# Designing an antibody Fv against phosphoribosyl-AMP cyclohydrolase

The target is phosphoribosyl-AMP cyclohydrolase from Azotobacter chroococcum mcd 1: MKDWLDEIHWNADGLVPAIAQDHKTGRILMMAWMNRESLALTVRENRAIYWSRSRGKLWRKGEESGHLQKVHEVRLDCDADVIVLQVEQLGGIACHTGRESCFYRVFEDGAWKVVEPILKDPDAIYHAGHRHE

The starting Fv, numbered sequentially along each chain: VH: DVQLQESGPSLVKPSQTLSLTCSVTGDSRTFLQWSWIRKFPGNRLEYMGYVDVALETFYNPSLKSRISITRDTSKNQYYLDLNSVTTEDTATYYCANGSLDYWGQGTLVTVSA VL: DIVLTQSPATLSVTPGNSVSLSCRASQSVSNDLHWYQQKSHESPRLLIKYVAFRDSGIPSRFRGRGRGTRFRLSINSVETEDFGMYFCQQKKDPLRTFGGGTKLEIK

Backbone model:
């Protein structure tokens, strides 16, 4: 019996890059990392669960803010070394900066120009997630 | 868009196997899990289990020895088999996806002699 | 099993008034708590997902709140089409469980 996780070409740290793409618009929202546990949990829970390299632990996207990423489909690239998650971004804000997408700069005229608006104050997003009960 | 439809017998005798089919139409690629749920007389809902995109199953422990959920991807169908039924299995049976945002219309199955 | 306890079992209300339904979990379900409406002879209909997010097409008079073990569904200015059964449902555990329901009825 082959484990479907064994078909993924994990890097030397046991990780694979994962791109979140809006399931309706096709917009690329963010990129993060997954390990075997986080990907298995993502499929089981139908929501994006990443691996935080800096914190060395599971990152349940949106757990604190309420802006979860509901997962509709999991795709693997041709080399089996990149994951794309088709997601519904609850709250419409995937980026900690308050923007819809973390990919808000464009290379133009030799510079990385900011081209996406802040849609919601980052402090308001995280303060809502800090409320008790 | 995506629609689910249950089909199968409405009457099953005790000790027999209850077999139901869920037919899925439309783009079901958004499903990670294919589920069965039942509603008893008296409005109690019970989650029965799922088969997922990895072909792994989860079954309600109360049904574990009697339940099987399988898929036929070529027909865009998935199935419930519940063995050794009793009158206590009389319920309306629903198919749904794993996050329970798409439901079939339900089919009443009565178990009686 | 995570037990969901809904209260009250029945709510009688005159259309135009507002109501609030309660759901309590036997252990934390974090934000993996969802609300469904079921009318006679219909399948359950998702209203609110992940505590507070209305599903597509759900009127704004339906609002959810809560966290952890205590949750509420509010219906502002109840309309005649709102009468029926309401269930909470958790997906924190692979074994999804439902509350026993609240029947919303006229008067």
């Amino acid at each position: 019996m082959k484990d479907w996780l064994d078909e993924i070409h994990w890097n030397a740290d046991g990780l694979v890059p994962a791109i979140a793409q809006d399931h309706k618009t096709g917009r690329i929202l963010m990129m993060a990392w997954m390990n075997r546990e986080s990907l298995a949990l993502t499929v089981r829970e139908n929501r994006a669960i990443y691996w935080s390299r800096s914190r060395g632990k599971l990152w349940r996207k949106g757990e604190e803010s309420g802006h979860l990423q509901k997962v509709h489909e999991v795709r693997l690239d041709c080399d089996a070394d990149v994951i794309v998650l088709q997601v519904e971004q609850l709250g419409g804000i995937a980026c900690h900066t308050g923007r819809e997408s973390c990919f808000y700069r464009v290379f133009e005229d030799g510079a990385w120009k900011v081209v996406e608006p802040i849609l919601k104050d980052p402090d308001a997003i995280y303060h809502a997630g800090h409320r008790h009960e | 868009d995506v629609q689910l439809q249950e089909s199968g017998p409405s009457l099953v005798k005790p000790s027999q196997t209850l077999s139901l089919t869920c037919s899925v139409t439309g783009d079901s690629r958004t499903f990670l899990q294919w589920s069965w749920i039942r509603k008893f007389p008296g409005n109690r809902l019970e989650y029965m289990g799922y088969v997922d995109v990895a072909l792994e199953t989860f079954y309600n422990p109360s049904l574990k020895s009697r339940i099987s959920i399988t898929r036929d991807t070529s027909k865009n169908q998935y199935y419930l088999d519940l063995n050794s039924v009793t009158t206590e299995d009389t319920a309306t049976y629903y198919c749904a996806n794993g996050s329970l945002d798409y439901w079939g219309q339900g089919t009443l199955v009565t178990v009686s002699a | 099993d995570i037990v969901l306890t809904q209260s009250p079992a029945t709510l009688s209300v005159t259309p135009g008034n507002s109501v609030s339904l309660s759901c309590r979990a036997s252990q934390s379900v974090s934000n993996d708590l969802h609300w469904y409406q079921q009318k006679s002879h219909e399948s359950p209909r998702l209203l609110i997902k992940y505590v507070a997010f209305r599903d597509s097409g759900i009127p704004s008079r339906f609002r959810g709140r809560g966290r952890g073990t205590r949750f509420r569904l509010s219906i502002n200015s109840v309309e005649t089409e709102d009468f029926g059964m309401y269930f909470c449902q958790q997906k924190k555990d692979p074994l999804r469980t439902f509350g026993g329901g609240t029947k919303l009825e006229i008067k």

All structures and binding effects here are computed, not measured.

## 1. What does heavy-chain L32F do alongside light-chain V51I/F53Y?

Predicted affinity rises, and this variant becomes the working design. In CDR-H1, L32 touched target N46 and V71; the larger F32 lies against V43, V71, H72 and V74, a mostly greasy patch suited to a ring. In CDR-L2, Y53 keeps phenylalanine's contacts with target G66, L90 and G91 and adds a hydrogen bond to the G66 backbone, while I51 makes no lasting contact. Either aromatic change could explain the gain.

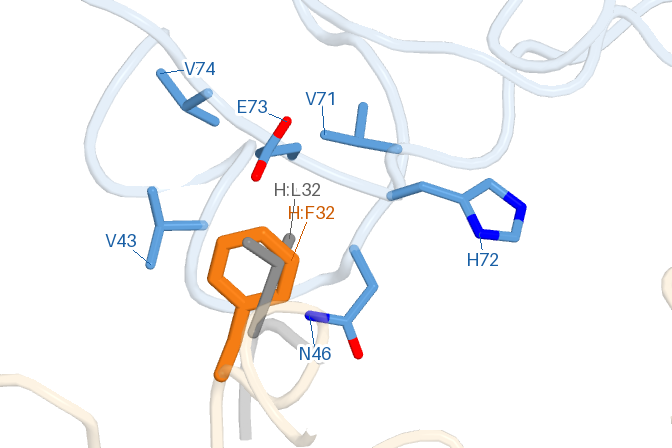
Heavy-chain L32F near target V43, V71, H72 and V74, with the old side chain gray, the new one orange and the target blue. Only one of the repeated predictions is pictured each time, with dashes for its possible hydrogen bonds; some don't hold up in repeat predictions, and the text doesn't count them.

## 2. What comes of heavy-chain F32S/S99V with light-chain P94G?

The variant is far less likely to bind, by the model, which finds no reliable pose. Heavy-chain S99 and light-chain P94 only grazed the target, so the likeliest cause is replacing F32 with a serine too small and polar to cover the valines.

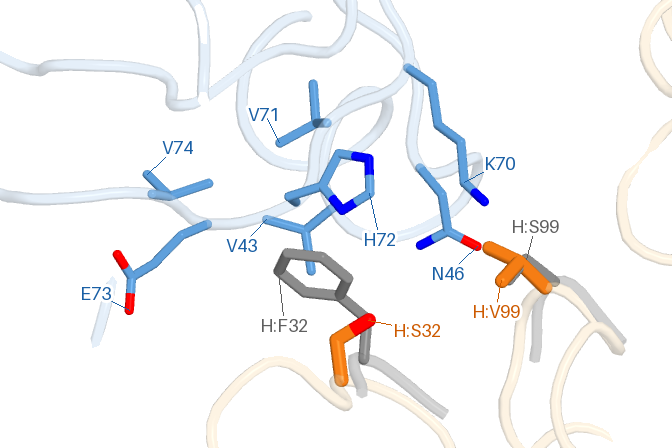
Heavy-chain F32S/S99V overlaid on the working design's pose, near target V43, N46, K70 and V71.

## 3. How does heavy-chain F32L pair with light-chain Y50V?

Predicted affinity falls sharply, and the docking becomes uncertain. Leucine already served at heavy-chain 32 in the starting design, which casts suspicion on Y50V. That CDR-L2 tyrosine rested against target L68, K70 and L90, a span valine probably cannot cover.

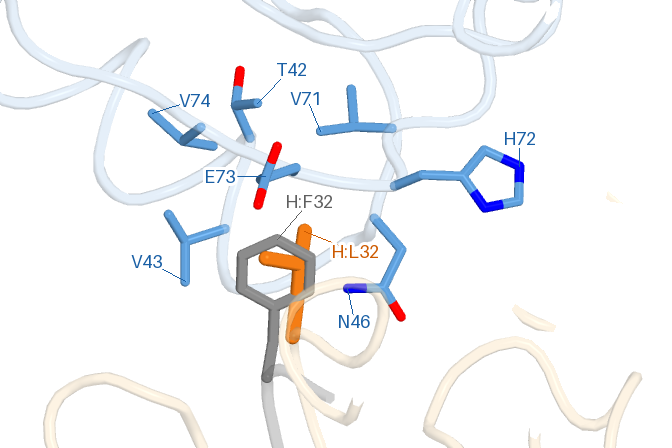
Heavy-chain F32L beside target V43, V71, H72 and V74.

## 4. What happens with heavy-chain Q33Y and light-chain N31V/D32E?

This variant is predicted to bind more weakly. Q33 hydrogen-bonded to the backbone of target V43 and R44; tyrosine leans on R44 and keeps only that bond. In CDR-L1, V31 adds contact with target E63, and E32 gains a salt bridge to R47 but remains near the like-charged E45. These gains apparently fail to offset the losses, which include heavy-chain F32's contact with target H72.

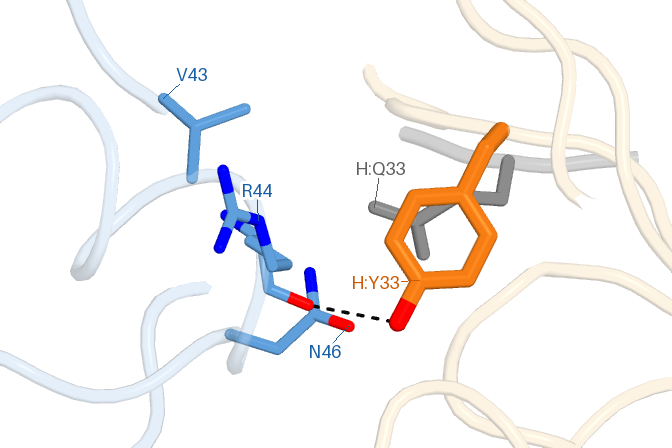
Heavy-chain Q33Y next to target V43, R44 and N46.

## 5. What about heavy-chain F32Y/E56T with light-chain Y50F?

Predicted affinity decreases steeply. Y32 hydrogen-bonds to the target V74 backbone but leaves V71 and H72. Nearby, heavy-chain Q33 loses its backbone bonds and R29 its salt bridge to target E73, suggesting that the added hydroxyl displaces CDR-H1. Light-chain F50 keeps tyrosine's contacts and adds target R47, while heavy-chain T56 gives up only a faint touch on K2.

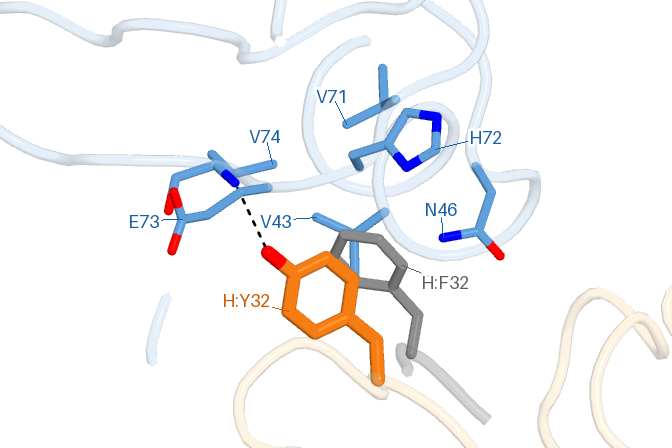
Heavy-chain F32Y among target V43, V71, H72, E73 and V74.

## 6. What follows from heavy-chain V53I/E56D and light-chain K91G?

The combination is expected to reduce affinity greatly. Both CDR-H2 positions merely brush the target before and after. In CDR-L3, however, K91 hydrogen-bonded to the backbone of target E45, and glycine has no side chain to do so. That loss is the likeliest cause, though heavy-chain Q33 also lets go of target V43.

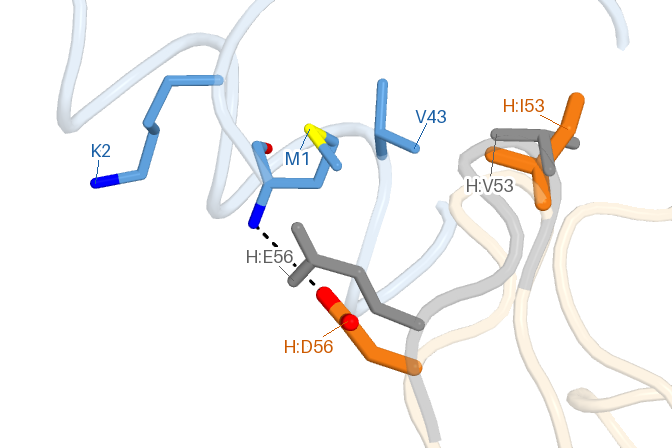
Heavy-chain V53I/E56D with target M1, K2 and V43.

## 7. How does heavy-chain Y50V fare with light-chain S30D/K91L?

By the model, binding is much less likely, and no convincing complex forms. Light-chain S30 hydrogen-bonded to target E63, which would tend to repel aspartate, and leucine cannot replace K91's hydrogen bond. Heavy-chain Y50 only skimmed target R44, so the light-chain mutations are the stronger suspects.

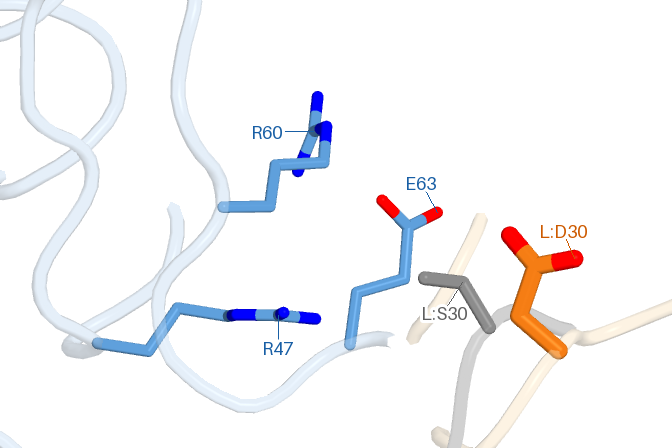
Light-chain S30D near target R47, R60 and E63.

## 8. What do heavy-chain T30S and light-chain A52K do?

Predicted affinity increases, making this the working design. S30 keeps threonine's contact with target H72 and adds a backbone-to-backbone hydrogen bond, perhaps because shedding a methyl lets CDR-H1 settle against that strand. Heavy-chain S99 now meets target N46, while F32 leaves H72. Light-chain 52 makes no lasting contact as either residue, so its share is unclear.

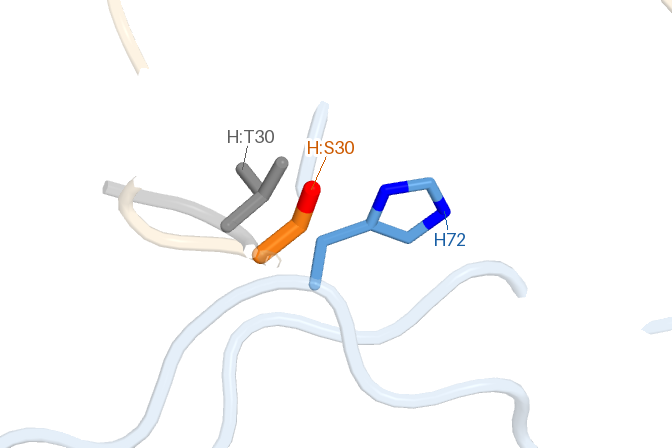
Heavy-chain T30S beside target H72.

## 9. What is the effect of heavy-chain D52L/S99A with light-chain N31Y?

Predicted affinity falls. Y31 trades asparagine's hydrogen bond to the target E63 backbone for contact with E63 and G66, keeping L68. A99 loosens against target N46, and L52 grazes R44, which aspartate did not steadily touch. Heavy-chain Q33 also loses its bonds to target V43 and N46, and light-chain S30 its bond to E63.

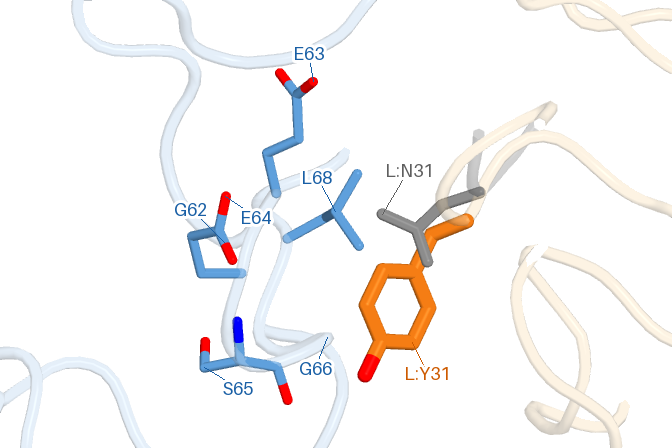
Light-chain N31Y along target E63, G66 and L68.

## 10. And heavy-chain S99A with light-chain N31Y alone?

Predicted affinity is about unchanged, so the working design stays. Y31 makes the same trade, and A99 holds target N46, adding a hydrogen bond through its own backbone. The previous variant differs only by heavy-chain D52L, which therefore appears responsible for that drop, possibly by unsettling Q33.

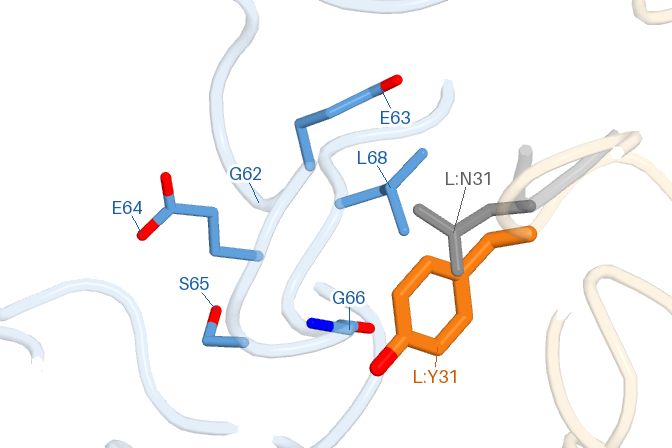
Light-chain N31Y with target E63, G66 and L68.

## 11. What if light-chain N31Y comes with heavy-chain Q33S?

The pair is expected to reduce affinity. Serine seems too short to reach Q33's partners, target V43, R44 and N46, and all those hydrogen bonds vanish. Y31 gains a bond to the target G66 backbone, although light-chain S30 loses E63. Since N31Y was tolerated alongside S99A, Q33S is the probable cause.

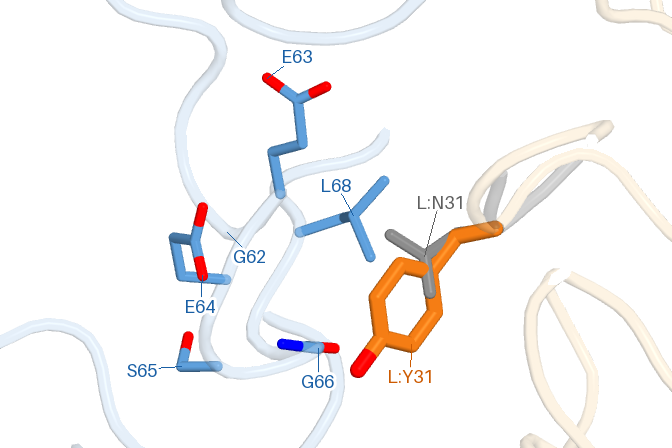
Light-chain N31Y beside the target loop from G62 to L68.

## 12. Where does heavy-chain R29Q/S30L/S99W lead?

The variant is predicted to bind far more weakly, with no dependable pose. Glutamine cannot keep R29's salt bridge to target E73, though it removes a positive charge near R75. Leucine may crowd target H72, and tryptophan in CDR-H3 may crowd N46. Their effects cannot be separated.

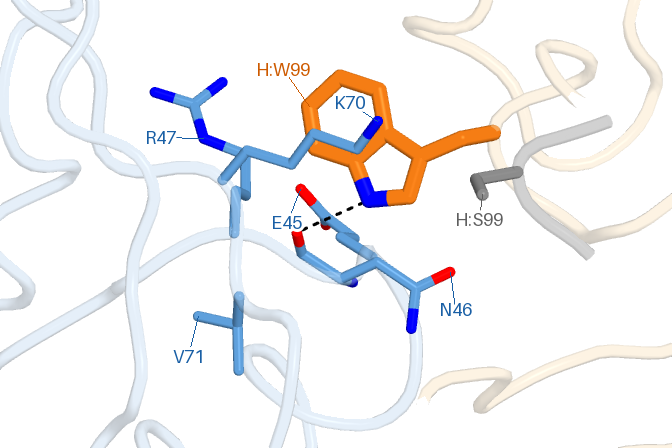
Heavy-chain S99W near target E45, N46, R47, K70 and V71.

## 13. What does heavy-chain F32I do with light-chain K49Y?

Predicted affinity drops heavily, and the model cannot place the Fv with confidence. Branched isoleucine may fit the target valines less well than a flat ring. Framework K49 sat near the like-charged target K70 but formed a salt bridge with E88, which tyrosine cannot make. Either change could be responsible.

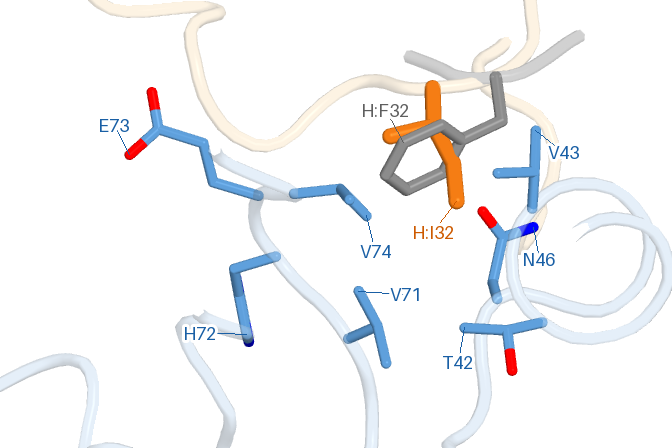
Heavy-chain F32I facing target V43, V71 and V74.

## 14. How does light-chain S30T/Y53L/K91R turn out?

Binding is far less likely, by the model, and the pose is unresolved. Leucine lacks the hydroxyl and ring that Y53 presented to target G66, L90 and G91. Threonine and arginine could still hydrogen-bond to target E63 and E45, but their shapes may not fit.

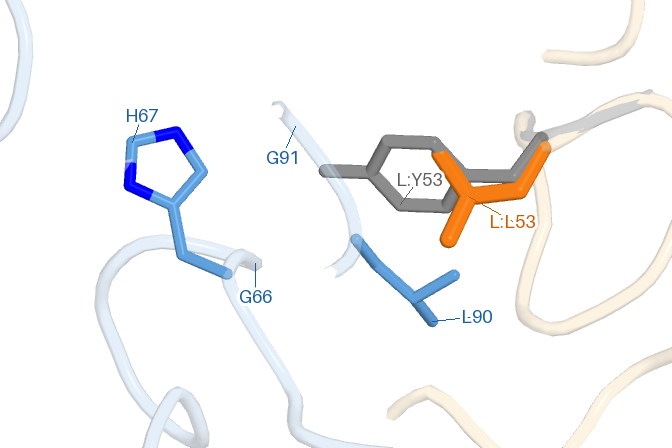
Light-chain Y53L overlaid on the working design's pose, near target G66, H67, L90 and G91.

## What does this target want from a binder?

Variant 8 is the best overall, predicted to bind far more tightly than the start, with a confidently modelled interface. It carries heavy-chain T30S/L32F and light-chain V51I/A52K/F53Y.

Its sequence: VH: DVQLQESGPSLVKPSQTLSLTCSVTGDSRSFFQWSWIRKFPGNRLEYMGYVDVALETFYNPSLKSRISITRDTSKNQYYLDLNSVTTEDTATYYCANGSLDYWGQGTLVTVSA VL: DIVLTQSPATLSVTPGNSVSLSCRASQSVSNDLHWYQQKSHESPRLLIKYIKYRDSGIPSRFRGRGRGTRFRLSINSVETEDFGMYFCQQKKDPLRTFGGGTKLEIK

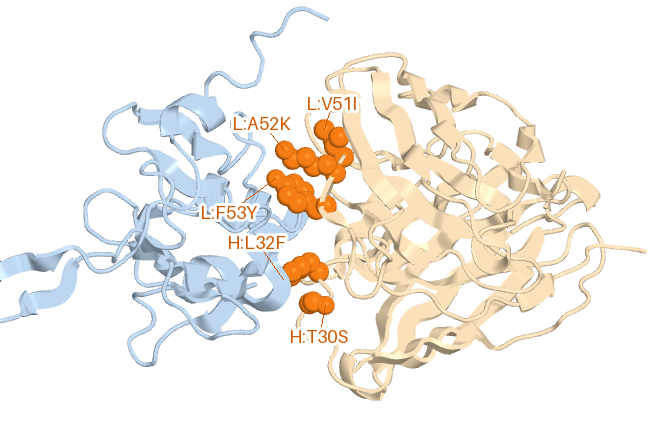
The final complex, with the target pale blue, the binder pale orange and the mutated side chains as orange spheres.

On the heavy chain, the predictions favor phenylalanine at 32 against target V43, V71 and V74, glutamine at 33 for hydrogen bonds to V43, R44 and N46, and a small serine at 30 beside H72. R29 and D101 supply salt bridges to target E73 and K70.

On the light chain, they favor tyrosines at 50 and 53 over the target surface around L68, L90 and G91, serine at 30 for E63, and lysines at 49 and 91 for E88 and the E45 backbone.

Most mutations came in groups, so individual preferences are inferences. The predictions argue against replacing heavy-chain F32 or Q33, putting leucine at heavy-chain 52, shrinking the light-chain tyrosines, placing an acid beside target E63, or giving up either light-chain lysine contact.